The target was 6-carboxy-5,6,7,8-tetrahydropterin synthase from Chloroflexota.

Target sequence: MRPDGARHTHSFRIQATFVTDEVDDEGMVVGFREVSDLLEREAKRYANAHINDIPPFDVVQPTGENIANVIFRNLAAALAVELPVGPRLIAITLWENPTSYVKVKAE

Starting minibinder sequence: QRDPDKPILPLDLFPATNNPENGMLLVATVEYPDGRWEQIIFFIVNGVRREIAFRRVRDEAEAERIVERLFAEFIAANQ

Predicted structure:
Amino acid sequence: MRPDGARHTHSFRIQATFVTDEVDDEGMVVGFREVSDLLEREAKRYANAHINDIPPFDVVQPTGENIANVIFRNLAAALAVELPVGPRLIAITLWENPTSYVKVKAE
Amino acid sequence: QRDPDKPILPLDLFPATNNPENGMLLVATVEYPDGRWEQIIFFIVNGVRREIAFRRVRDEAEAERIVERLFAEFIAANQ
Repeated sequence: MRPDGARHTHSFRIQATFVTDEVDDEGMVVGFREVSDLLEREAKRYANAHINDIPPFDVVQPTGENIANVIFRNLAAALAVELPVGPRLIAITLWENPTSYVKVKAE
Repeated sequence: QRDPDKPILPLDLFPATNNPENGMLLVATVEYPDGRWEQIIFFIVNGVRREIAFRRVRDEAEAERIVERLFAEFIAANQ
């Protein structure tokens, strides 16, 4: 991360981990496409953008932990509104390089 | 829609880019009531979404190792 105004595009590797109590008649998670679309929407906020222009990182330092926490909160909030009967978000894992990650979990 | 028995597709090399940090690897990983884990892996480069794989995994740790491997492969492919 370059919180001091670097103009690099941020290319994140993000795993969102869910649990589900529901499957369809073929044994697939109900709402899987919808959670994938929501994850994509949240992640796209960081594509081709200067991190310090993306709230709350205009005032909060964009550490990996802070970014992962913001992604978790936003995705969980979106799920609550847009897919209230579906998989629950339990973790966000964010890799900054192939062997270094931050993980945020639901309580 | 997703077939959990479908073999993991070989990843195409991601579209050429001057900056390996321009692509986003996104993974949704799901634990099922019977203890199965599945993950869907997709990639976004220059705003274009491509679903790469749908697969079973043993647990979250294996899901994470797969992401780490793909991240490393993406970096190598874009040098």

All structures and effects on binding described here came from computation rather than experiment.

With E21L and L25K, the binder was expected to bind far less tightly than its parent, the starting design. Loop residue E21 had hydrogen-bonded through its backbone to target S11, while L25, in strand 1, had paired with the target backbone and rested against target R13. The mutant could not be placed reliably. Lysine may have been repelled by that arginine, although neither mutation was tested alone.

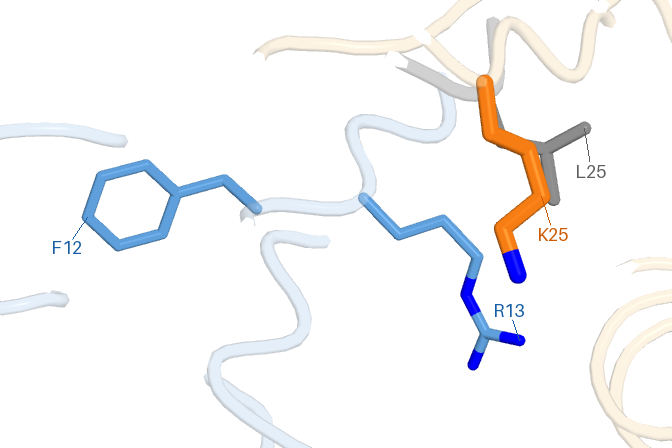
L25K beside target F12 and R13, with the old side chain in gray, the new one in orange and target residues in blue. These views use one predicted model apiece and draw its polar contacts as dashes; the text goes by what most predictions agree on, which may be fewer bonds.

The R36N/R49D mutant was predicted to bind much less tightly than the parent. In strand 2, R36 had hydrogen-bonded to the backbone of target G27, and in strand 3, R49 had formed salt bridges with target D37 and E40. No dependable binding mode emerged, plausibly because aspartate brought a negative charge to an acidic patch.

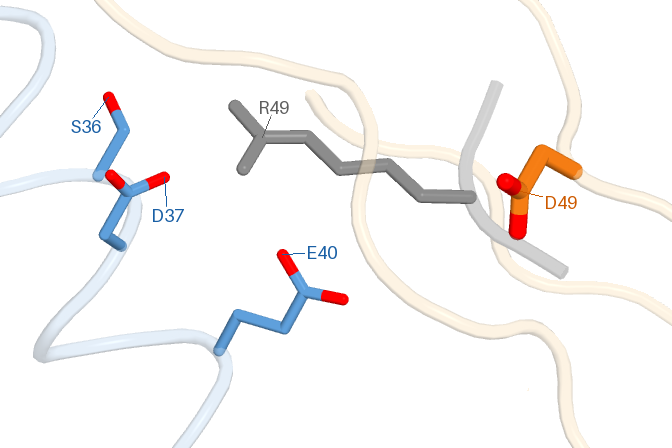
R49D near target S36, D37 and E40, with the mutant superimposed on the parent's pose.

Adding E21D and A63E made predicted binding weaker. The shorter D21 lost the hydrogen bond to target S11 and only grazed target A47. In the binder's helix, E63 gained a salt bridge with target R13, but the binder shifted and its G23 and Y32 lost hydrogen bonds. The new charge pair apparently did not make up for these losses.

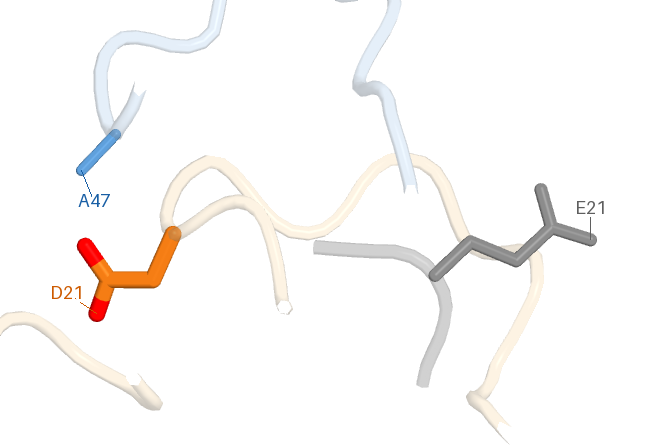
E21D near target A47, with the parent superimposed on the mutant's pose.

The binder was changed by L25K and P33S, and modelled binding was severely impaired. Loop residue P33 had lain against target T20 and D21, and the mutant's placement was too uncertain to assign contacts. Both mutants containing L25K fared similarly, which cast suspicion on lysine beside target R13 without isolating its effect.

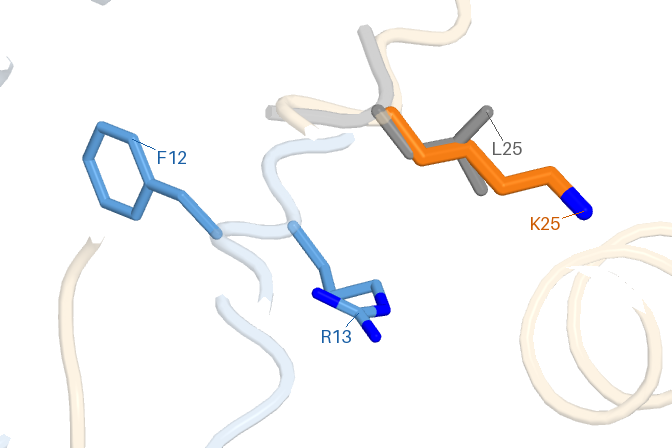
L25K beside target F12 and R13.

With T29I and E31V, the binder was expected to bind less tightly. Both strand 1 positions kept their backbone pairing with the target. I29 lay against target Q15 and T17 but lacked the hydroxyl that had hydrogen-bonded to Q15. The binder also moved, losing hydrogen bonds from its G23, Y32 and R36, so the cost may have been spread across the interface.

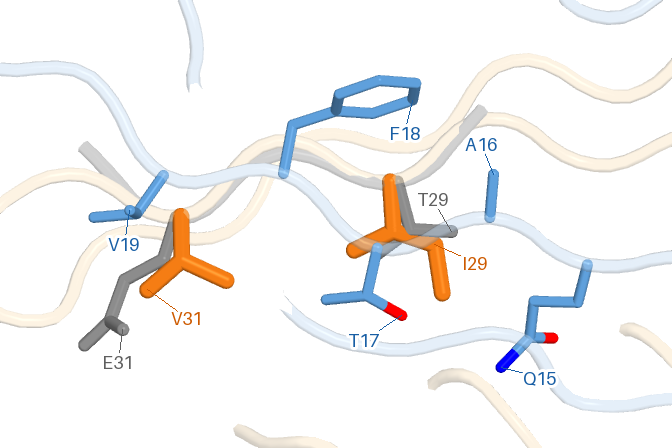
T29I and E31V along target Q15, A16, T17, F18 and V19.

Taken alone, T29R gave a mutant predicted to bind more tightly than the parent. R29 kept the backbone pairing with target A16 and F18 but gave up threonine's contacts with target Q15. Elsewhere, binder A28 and R49 reached target S36 and binder V30 reached target V19, while other contacts lapsed. The arginine's own contacts did not explain the gain. This mutant became the parent.

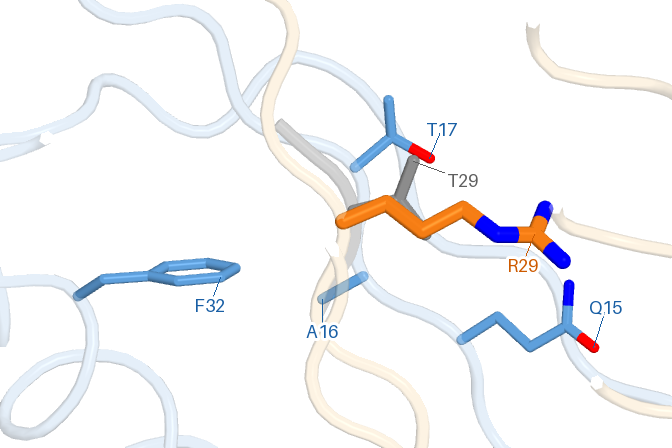
T29R with target Q15, A16, T17 and F32.

Adding E51K made little difference to computed binding. In strand 3, E51 had formed a salt bridge with target R33, whereas lysine found no lasting partner and the binder shifted. That salt bridge therefore seemed dispensable, and the parent was retained.

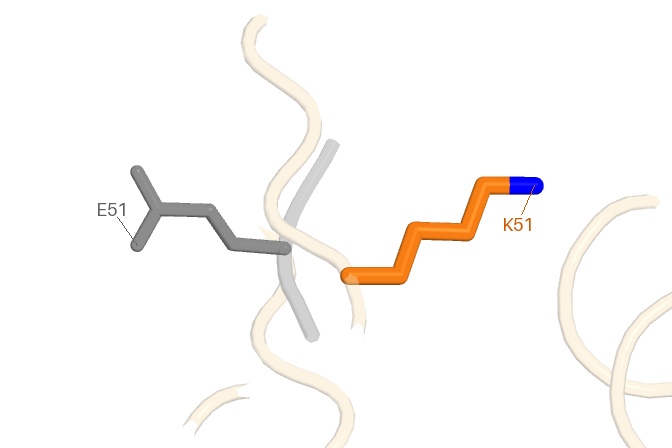
E51K, with the parent superimposed on the mutant's pose and no target residue near enough to be drawn.

The binder was changed by G23A and F71Y, and predicted binding was enhanced. In strand 1, G23 had paired with the backbone of target F12, while A23 only brushed target S11 and F12. In the helix, F71 had no persistent contact in this parent, and Y71 lightly touched target H10, S11, R13 and P98. Such faint contacts offered no clear explanation. Both mutations were carried forward.

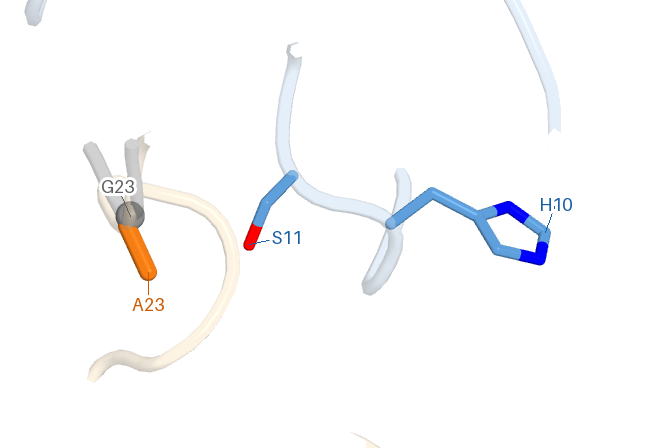
G23A beside target H10 and S11.

With E38K and R49H, the binder was expected to bind less tightly. K38, in strand 2, lay against target F32 as the glutamate had. H49, however, lost the salt bridges to target D37 and E40 and the hydrogen bond to target S36. Histidine is shorter than arginine and mostly uncharged, which made it the likelier cause.

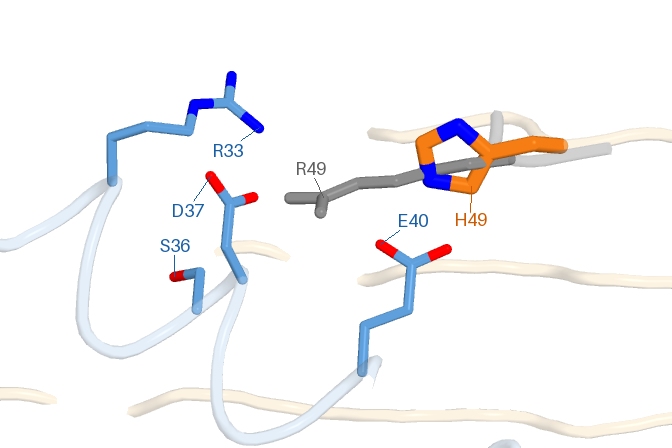
R49H with target R33, S36, D37 and E40.

The Q39R/E60D mutant was predicted to bind far less tightly than the parent. Position 39, in strand 2, skimmed target F32 before and after, and helix residue 60 lost its marginal contacts with target T17 and K103. These small local changes hardly accounted for the effect, although the binder moved and its strand 1 lost packing against target V19, M28 and F32.

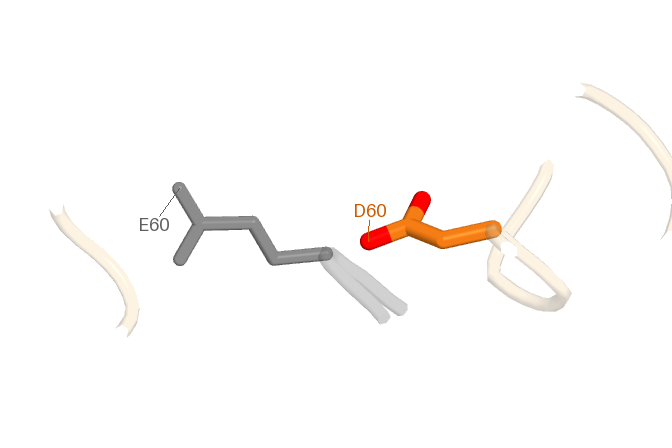
E60D, with the parent superimposed on the mutant's pose and no target residue near enough to be drawn.

Adding E31N and E60R made modelled binding much weaker. N31 preserved the backbone pairing with target F18 and T20, while R60 put a positive charge close to target K103. Repulsion may have contributed, but it could not explain the earlier result with aspartate at position 60, and each of those mutants carried a second mutation.

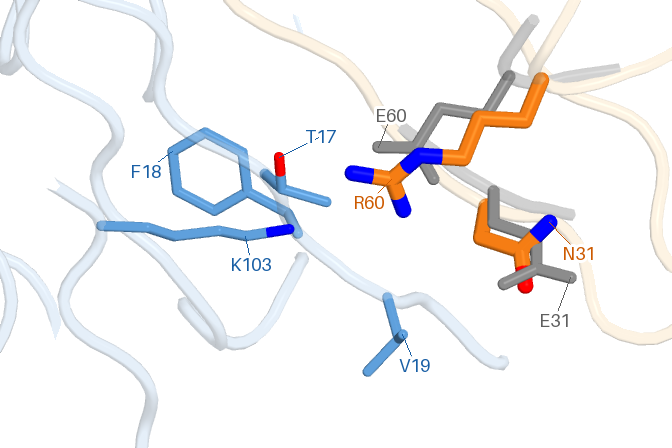
E31N and E60R with target T17, F18, V19 and K103.

The binder was changed by L25Q and I44F, and computed binding was impaired. Q25 kept the strand pairing and added a hydrogen bond to target R13, while F44, in strand 2, reached target K44 as well as E40. Despite these gains, the binder shifted and its A28 left target F32. The polar glutamine or the bulkier ring may have disturbed the fit.

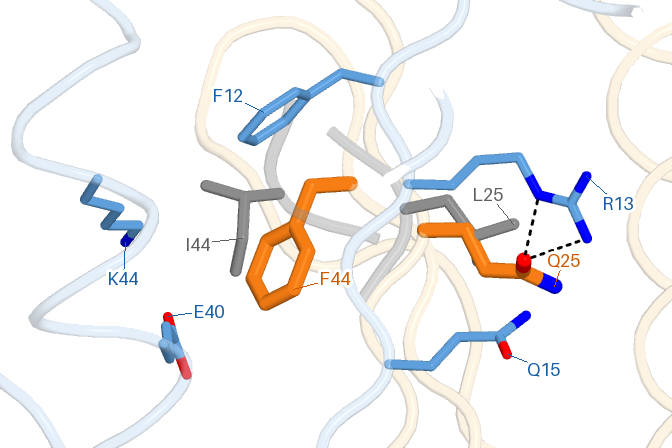
L25Q and I44F with target F12, R13, Q15, E40 and K44.

With E38L and V67S, the binder was expected to bind more tightly. L38 replaced a charge beside target F32 with a hydrophobic side chain that also reached target V29. In the helix, S67 hydrogen-bonded to target R13, which valine had only grazed. The binder settled differently, with its N22 bonding to the backbone of target Y46 and A49 and its A23 pairing with target H10. Either mutation could have supplied the benefit, and both entered the parent.

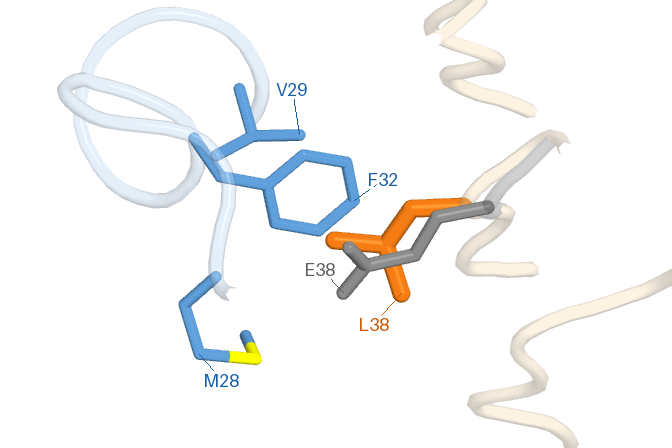
E38L against target M28, V29 and F32.

Taken alone, L38F gave a mutant predicted to bind far less tightly than the parent. The ring kept leucine's contacts with target V29 and F32 and added target M28. However, binder V30 lost target V19, and binder R29 came near the like charge of target R13. Phenylalanine was probably too bulky for this site, even though it touched more of the target.

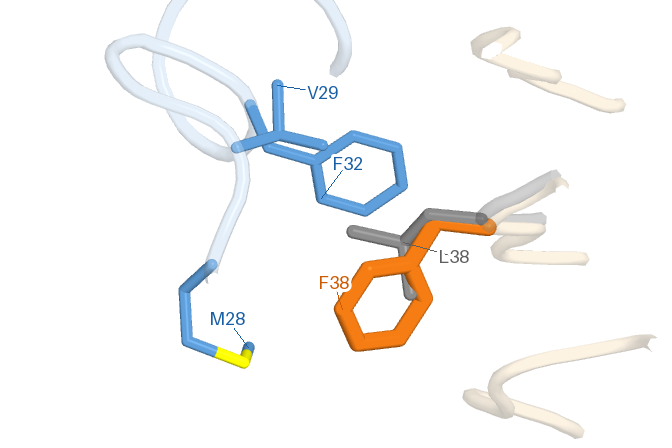
L38F against target M28, V29 and F32.

Adding L25M and E31R left predicted binding about the same. Both residues maintained their backbone pairing, and M25 gained packing against target R13, as did R31 against target V19. Hydrogen bonds from binder N22 and A23 were lost, perhaps offsetting those gains. Neither mutation was kept.

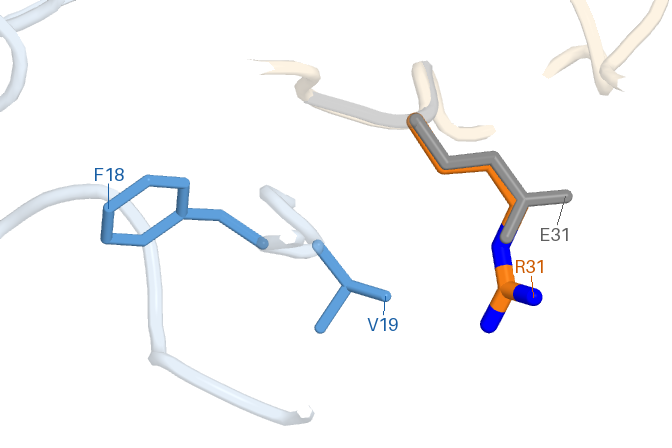
E31R beside target F18 and V19.

The binder was changed by I40R and F42Y, and modelled binding was impaired. In strand 2, R40 still lay on target F32, and Y42 touched target S36 in addition to E40. Binder N22 and A23 again lost hydrogen bonds. A charged side chain may have suited the target's aromatic ring less well than isoleucine, though the tyrosine's effect could not be separated.

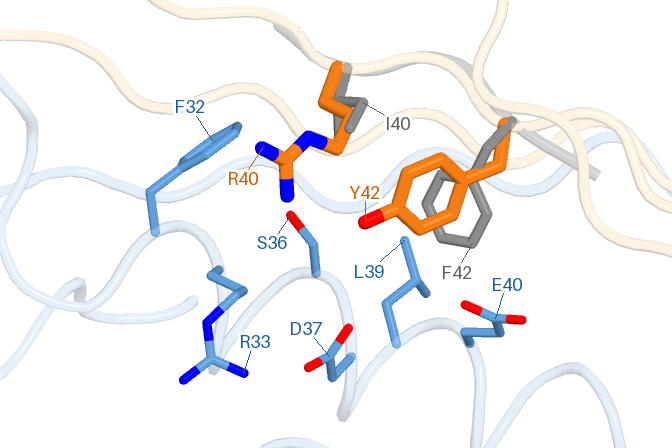
I40R and F42Y with target F32, R33, S36, D37, L39 and E40.

With Y32L and Y71F, the binder was expected to bind about as tightly as before. L32, in strand 1, lost the hydrogen bond to target G27 and only skimmed target V23 and V29. F71 retained tyrosine's broad packing without its hydrogen bonds to the backbone of target S11, W95 and N97. The ring thus seemed to matter more than the hydroxyl, although new backbone bonds from binder P20 and E21 may have compensated. The parent was retained.

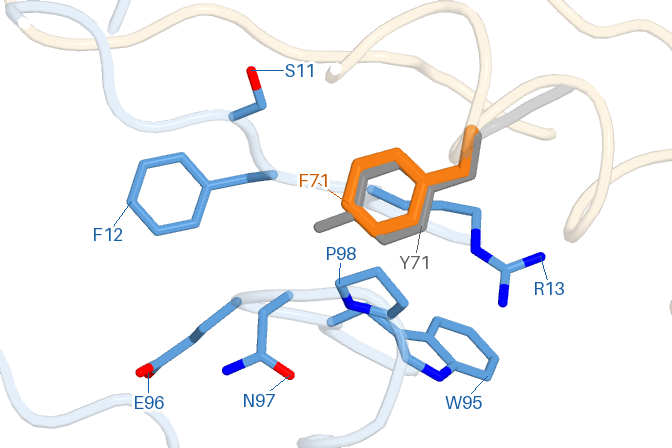
Y71F among target S11, F12, R13, W95, E96, N97 and P98.

The R2E/I40L mutant was predicted to bind about as tightly as the parent. Loop position 2 made no lasting target contact with either charge, and L40 rested on target F32 as isoleucine had. The site appeared to accept either aliphatic side chain, and the mutations were not carried forward.

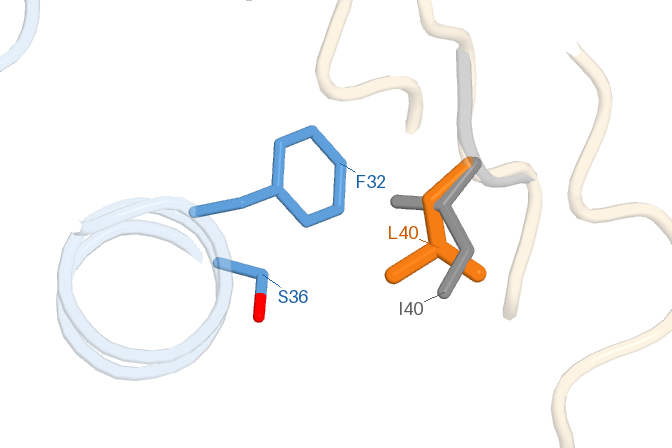
I40L beside target F32 and S36.

Adding R29T and S67A made computed binding much weaker. T29 kept the strand pairing but lost the hydrogen bond that arginine made to target Q15 in this parent. A67, lacking a hydroxyl, no longer hydrogen-bonded to target R13. Both polar losses may have contributed, and the result agreed with the earlier advantage of arginine over threonine at position 29.

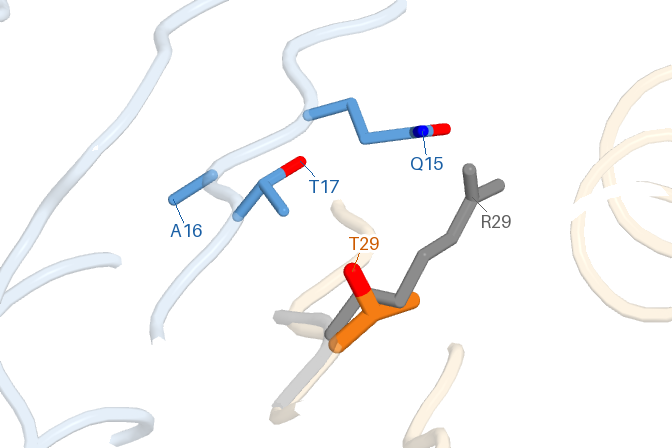
R29T beside target Q15, A16 and T17.

The best design was the one produced by adding E38L and V67S, which also carried T29R, G23A and F71Y. It was predicted to bind far more tightly than the starting design, and its interface was modelled with confidence.

Final sequence: QRDPDKPILPLDLFPATNNPENAMLLVARVEYPDGRWLQIIFFIVNGVRREIAFRRVRDEAEAERISERLYAEFIAANQ

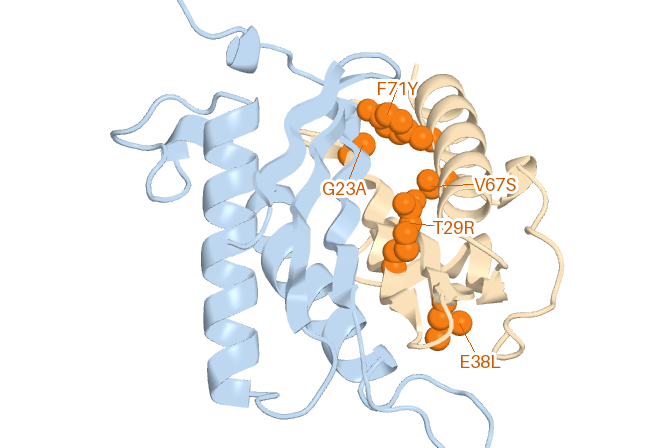
The whole final complex, with the target in pale blue, the binder in pale orange and side chains that differ from the start as orange spheres.

Overall, the predictions favored a binder whose strand 1, from A23 to E31, paired backbone to backbone with target residues H10 to T20, with hydrophobic M24, L26 and V30 of the binder packing alongside. Arginine at binder position 29 was the only improvement isolated by a single mutation. The target's V29 and F32 patch was best served by medium-sized aliphatic side chains, namely leucine at binder position 38 and isoleucine or leucine at 40. Target D37 and E40 appeared to call for a long, positive side chain such as binder R49. In the binder's helix, the favored design had a small hydrogen-bonding residue at 67 facing target R13 and an aromatic ring at 71 against target R13, W95 and P98.

The predictions most clearly disfavored phenylalanine at binder position 38. With less certainty, because the mutations came in pairs, they also argued against lysine or glutamine at 25, arginine at 40, aspartate or histidine at 49, and aspartate or arginine at 60. Extra contacts at a mutated residue were an unreliable guide, since they often came with losses elsewhere in the interface.